# Design review: an antibody Fv against a DUF4404 protein

## The starting design and its site

The starting design was an antibody Fv modelled against a largely helical surface of a DUF4404 domain-containing protein from Pirellulaceae. All structures and outcomes here came from structure prediction, and none was measured in an experiment.

Target sequence: MEDKLSELRQTLQELQKELRDVDQLDDETRGRLEGVMESINDALHREDTAALAHPSLRETLEERSSHLEDTSYPSLTRVLNNLADILGNSGL

Starting design: VH: QVQLVQSGAEVKKPGASVKVSCKAFGYIFTRDYIHWVRQAPGQGLEWVGWINTNSGRTNYAQKFQGRVTMTRDTSISTAYMELSRLRSDDTAVYYCARDRTGKGAFDIWGQGTMVTVSS VL: DIQMTQSPSSVSASVGDRVTIACRASESINDELNWYQQRPGKAPQLLIYAADKLQSGVPSRFSGSGSGTDFTLTINSLQPEDFATYYCQQFLLFYSTFGGGTKLEIK

Residues are numbered sequentially along each chain, not by an antibody scheme.

The heavy chain gathered Tyr33, Trp50, Asn52 and Arg57 around target Glu38, while heavy Arg31 formed a salt bridge with target Asp27. In CDR-H3, heavy Thr101 lay against target Arg30, and heavy Lys103 hydrogen-bonded to the backbone of target Arg20.

The light chain met a basic patch, with Asp31 pairing with target Lys17 and Arg20, and light Glu32 also engaging that arginine. CDR-L3 stretched across the target from Leu12, Gln13 and Gln16 to Met37, Asn41 and His45.

## Around target Gln13 and Arg20

The first design, light Leu92Arg in CDR-L3, was computed to be unfavorable. The leucine had rested against target Gln13, whereas the variant could not be placed reliably. A positive charge may have been a poor match for a target helix already carrying Arg9, Lys17 and Arg20.

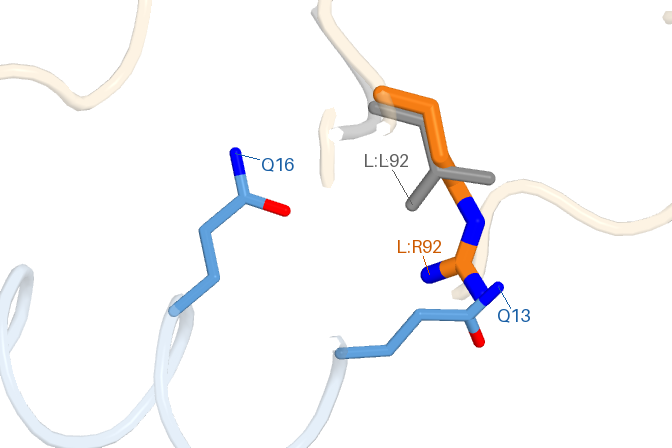
Light Leu92Arg, overlaid on the earlier pose near target Gln13 and Gln16, with the old side chain gray, the new one orange and target residues blue. Each close-up shows one of several predicted models, with close polar atoms joined by dashes; only those that persist from model to model count as bonds in the text.

Heavy Lys103Arg, in CDR-H3, also came out as unfavorable. Lysine had lain along target Arg20 and bonded to its backbone, but arginine gave no dependable pose. Since the charge was preserved, side-chain shape may have mattered.

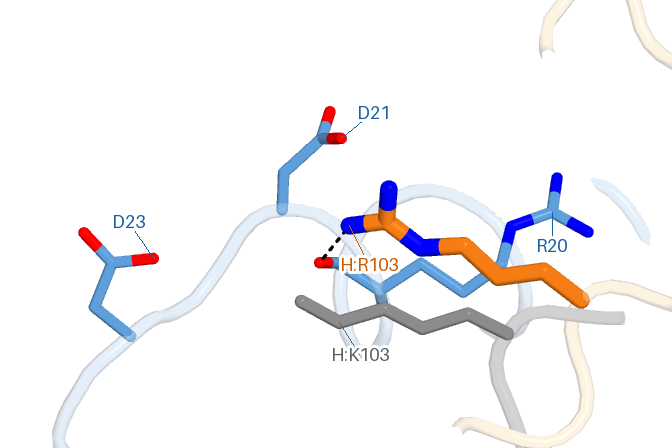
Heavy Lys103Arg beside target Arg20, Asp21 and Asp23.

Pairing light Asn30Gly with light Glu32Asp in CDR-L1 was computed to be unfavorable. One mutation removed the amide that had bonded to target Gln13, and the other shortened the acid that had reached target Arg20. The new pose was uncertain, and neither mutation could be blamed alone.

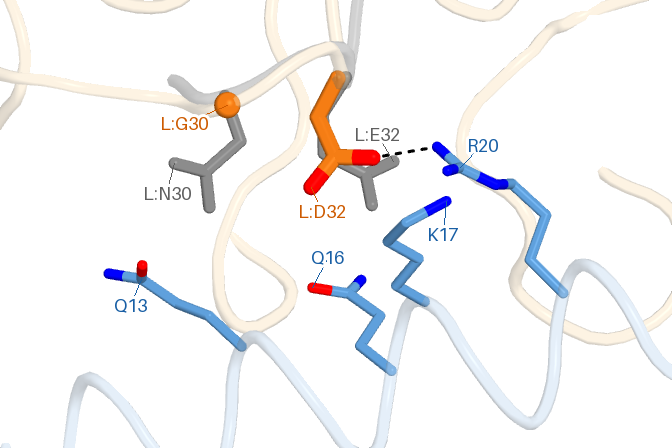
Light Asn30Gly and Glu32Asp with target Gln13, Gln16, Lys17 and Arg20.

The next design combined heavy Arg31Ser with light Leu93Gly, and the prediction was unfavorable. Serine could not keep the salt bridge to target Asp27, and glycine lacked the side chain that had covered target Leu12 and Gln13. No trustworthy pose emerged, and the starting design remained the current lead.

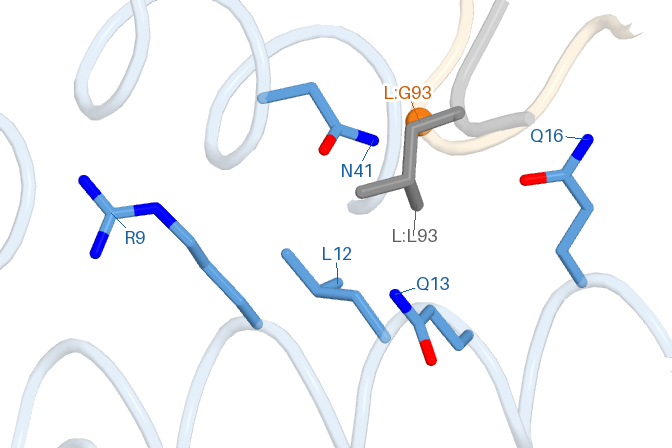
Light Leu93Gly among target Arg9, Leu12, Gln13, Gln16 and Asn41.

## Target Arg30, Arg20 and Glu38

Heavy Thr101Phe in CDR-H3 was computed to be favorable and became the current lead. Both residues leaned on target Arg30, but a flat aromatic ring probably offered the long arginine side chain more surface than threonine could.

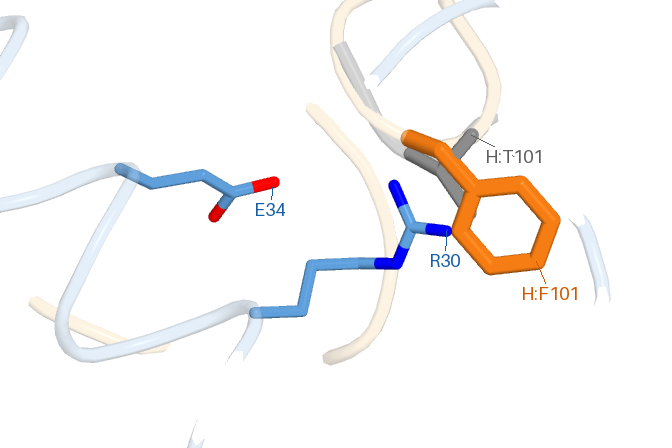
Heavy Thr101Phe beside target Arg30 and Glu34.

Light Glu32Val was computed to be neutral and was not kept. Valine only grazed target Arg20, giving up the salt bridge, and heavy Lys103 lost its bond to that residue's backbone. The contacts did not explain why these losses were tolerated, but the salt bridge appeared dispensable here.

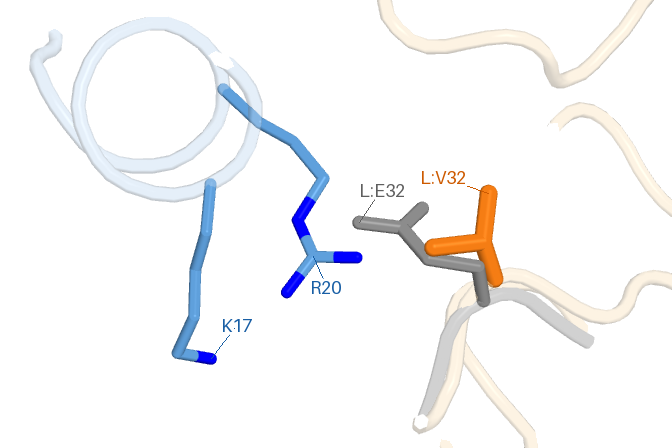
Light Glu32Val near target Lys17 and Arg20.

Together, heavy Arg57Asn in CDR-H2 and heavy Gly102Gln in CDR-H3 were computed to be favorable, and both were carried forward. Heavy Asn57 replaced a salt bridge to target Glu38 with a hydrogen bond. Heavy Gln102 brushed target Gln16, Glu34 and Met37, where glycine had made no consistent contact. This design alone could not apportion the credit.

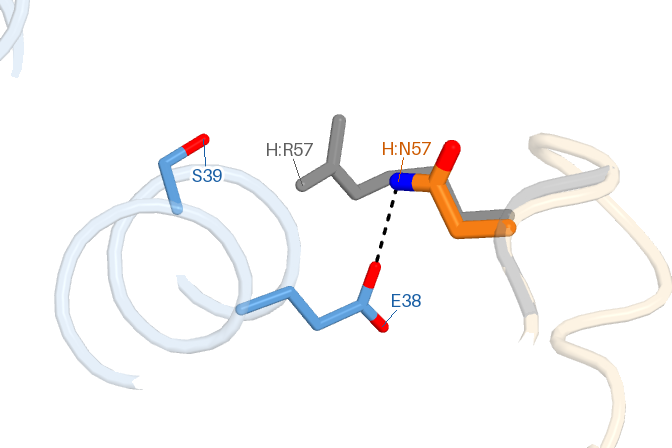
Heavy Arg57Asn beside target Glu38 and Ser39.

## The light-chain loops and CDR-H2

For light Asn30Leu with light Leu92Trp, the computed effect was unfavorable. Light Leu30 could not keep the hydrogen bond to target Gln13, although the tryptophan still lay against that residue. Light Asp31 also lost its salt bridge to target Arg20, and light Leu93 its backbone bond to target Gln16, suggesting that the pair disturbed its neighbors.

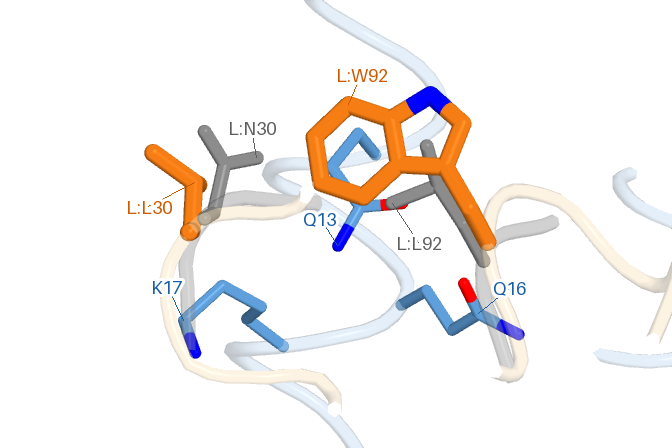
Light Asn30Leu and Leu92Trp with target Gln13, Gln16 and Lys17.

The reversion heavy Asn57Arg was neutral in the prediction, so asparagine stayed. Arginine traded the hydrogen bond to target Glu38 for packing against it and a salt bridge to target Asp42. Because either residue served, the earlier paired gain probably came from heavy Gly102Gln.

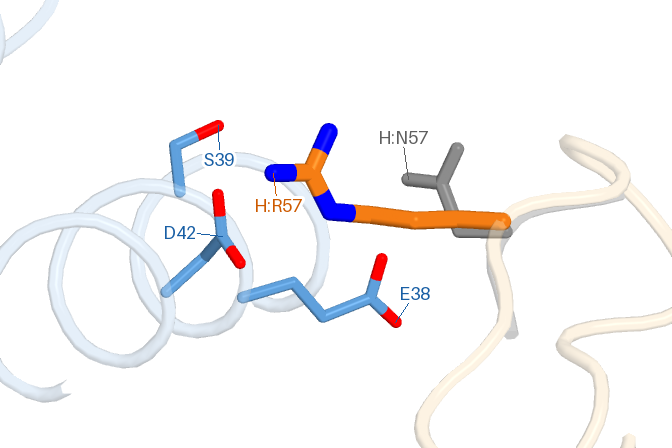
Heavy Asn57Arg near target Glu38, Ser39 and Asp42.

A design carrying heavy Asn52Arg and light Leu92Ile was computed to be unfavorable. Heavy position 52 exchanged its hydrogen bond and packing with target Glu38 for a salt bridge to target Glu34, while isoleucine preserved the contact with target Gln13. Either mutation could have been responsible, and the new charge pair did not compensate.

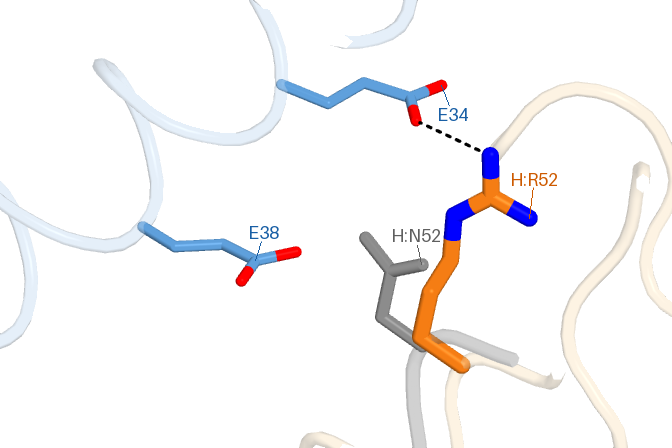
Heavy Asn52Arg with target Glu34 and Glu38.

## CDR-H3 and CDR-L3 at target Gln16

Heavy Gly104Thr was computed to be favorable and joined the current lead. Glycine had had no regular partner, whereas threonine settled against target Gln16, and heavy Tyr33 gained packing against target Glu34. The small side chain plausibly filled unused space.

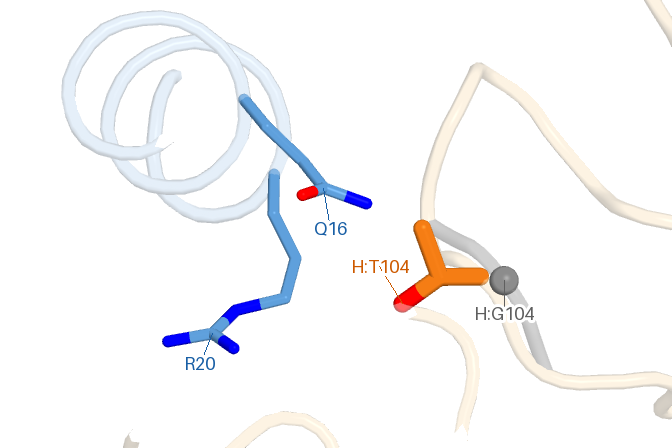
Heavy Gly104Thr beside target Gln16 and Arg20.

Light Leu92Asp made little computed difference and was not adopted. The pose moved, with aspartate leaving target Gln13 and only skimming target Asn41. The light chain lost contacts with target Leu12, Gln16 and Arg20, while CDR-H3 gained others with target Leu19, Leu33 and Met37. The result may therefore have reflected a trade between the chains.

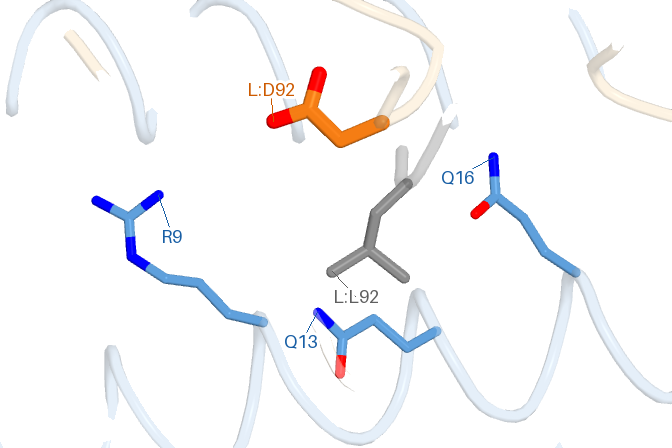
Light Leu92Asp with target Arg9, Gln13 and Gln16.

The prediction for heavy Lys103Gly was unfavorable. The hydrogen bond to the target Arg20 backbone disappeared, glycine scarcely reached target Gln16, and light Phe91 lost its backbone bond to that glutamine. Taken with the arginine result, this suggested that lysine's particular reach and shape suited the site.

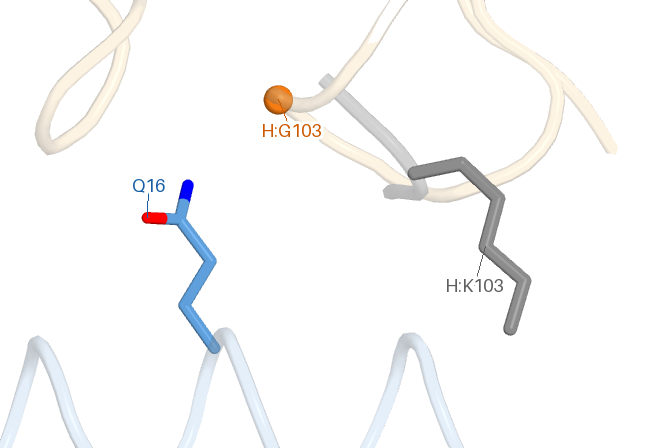
Heavy Lys103Gly near target Gln16, with the earlier binder overlaid on the new pose.

Light Leu92Phe was computed to be unfavorable. The ring kept leucine's contact with target Gln13, but light Phe91 and Leu93 both lost their backbone bonds to target Gln16, despite new hydrogen bonds elsewhere. The tryptophan design had lost one of the same bonds, so aromatic bulk here may have displaced the loop.

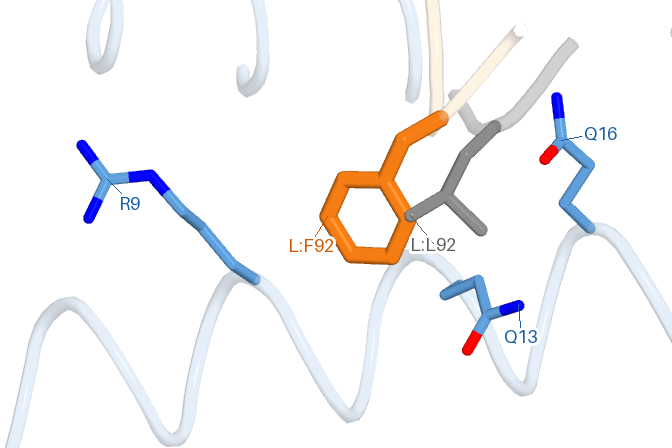
Light Leu92Phe beside target Arg9, Gln13 and Gln16.

## Around target Glu34 and the flanking contacts

Heavy Asp99Arg in CDR-H3 was computed to be strongly favorable and became the current lead. Aspartate had made no stable contact, and arginine only just reached target Glu34. Nearby, however, heavy Gln102 gained hydrogen bonds to the backbones of target Leu19 and Arg20, and heavy Arg31 gained packing against target Asp27. Reversing the charge near an acidic residue may have helped the loop settle, since the slight direct contact hardly explained so large a gain.

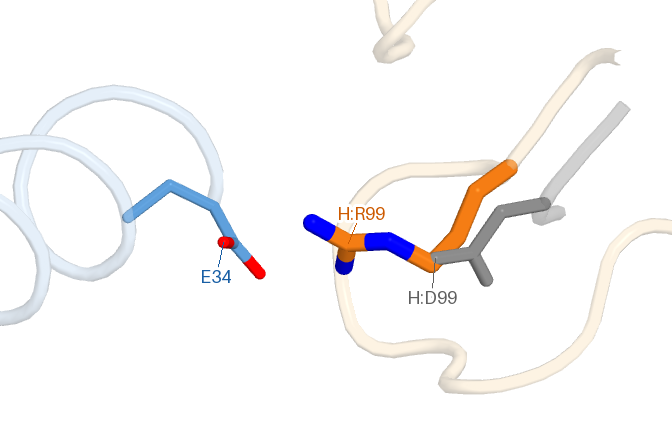
Heavy Asp99Arg near target Glu34.

Combining heavy Arg31Pro with light Glu32Ala gave an unfavorable prediction. Proline surrendered the salt bridge to target Asp27 and made only glancing contact with target Arg30 and Glu34. Alanine dropped the links to target Gln16 and Arg20. The earlier tolerance of valine at light position 32 cast suspicion on the proline, although that comparison involved a different lead.

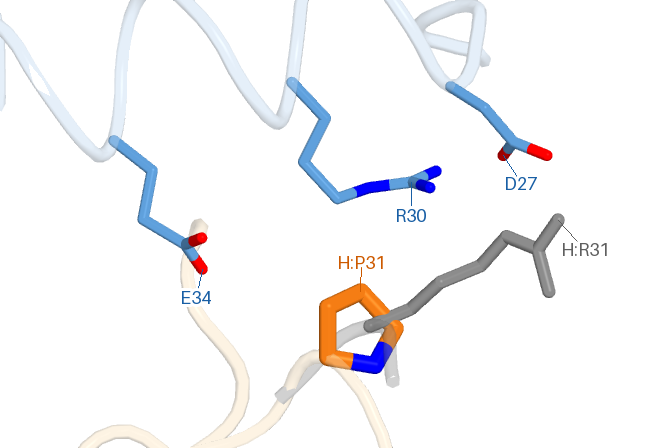
Heavy Arg31Pro with target Asp27, Arg30 and Glu34.

Heavy Trp50Met with light Leu92Val was computed to be unfavorable, leaving the current lead unchanged. Valine still met target Gln13, but methionine lost tryptophan's contact with target Glu38, and heavy Tyr33 let go of that glutamate too. The large ring may have supported this cluster, though neither mutation was tested alone.

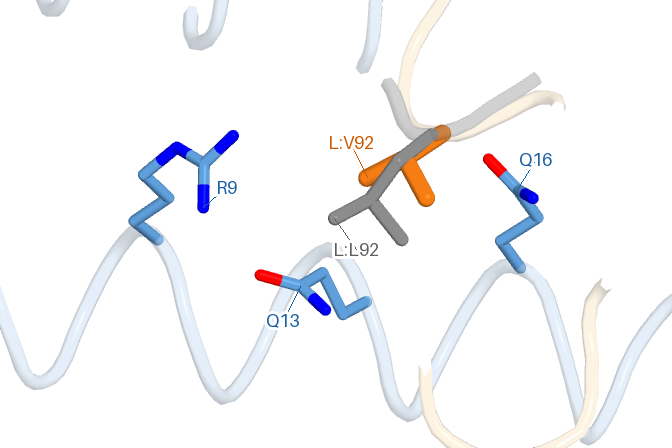
Light Leu92Val near target Arg9, Gln13 and Gln16.

## The whole interface

The best design carried heavy Arg57Asn, Asp99Arg, Thr101Phe, Gly102Gln and Gly104Thr, with the light chain unchanged. It was computed to be far more favorable than the start, and its interface was predicted with confidence.

Best design: VH: QVQLVQSGAEVKKPGASVKVSCKAFGYIFTRDYIHWVRQAPGQGLEWVGWINTNSGNTNYAQKFQGRVTMTRDTSISTAYMELSRLRSDDTAVYYCARRRFQKTAFDIWGQGTMVTVSS VL: DIQMTQSPSSVSASVGDRVTIACRASESINDELNWYQQRPGKAPQLLIYAADKLQSGVPSRFSGSGSGTDFTLTINSLQPEDFATYYCQQFLLFYSTFGGGTKLEIK

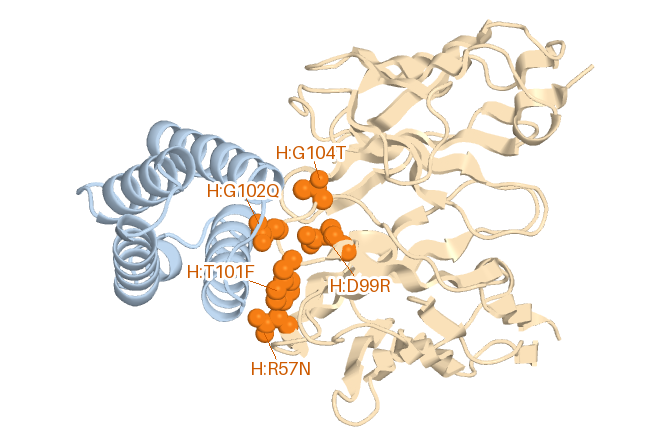
The whole complex, with the target pale blue, the binder pale orange and side chains that differ from the start shown as orange spheres.

The predictions favored a fuller CDR-H3. On the heavy chain, that meant arginine at 99 near target Glu34, an aromatic ring at 101 over target Arg30, and glutamine at 102 reaching the backbone around target Leu19. Lysine at heavy 103 held the target Arg20 backbone, and threonine at heavy 104 lay against target Gln16 and Arg20.

Around that loop, the favored designs retained heavy Tyr33, Trp50 and Asn52 as aromatic and hydrogen-bonding partners for target Glu38, and heavy Arg31 opposite target Asp27. They also kept acidic light Asp31 at the basic patch and leucines at light 92 and 93 against target Gln13. Support for most of these came only from contacts or paired mutations. Heavy 57 accepted asparagine or arginine, and light 32 tolerated valine.

The predictions argued against arginine or aromatic bulk at light 92, and against arginine or glycine at heavy 103. Overall, they favored added packing and backbone hydrogen bonds from CDR-H3 more consistently than extra salt bridges.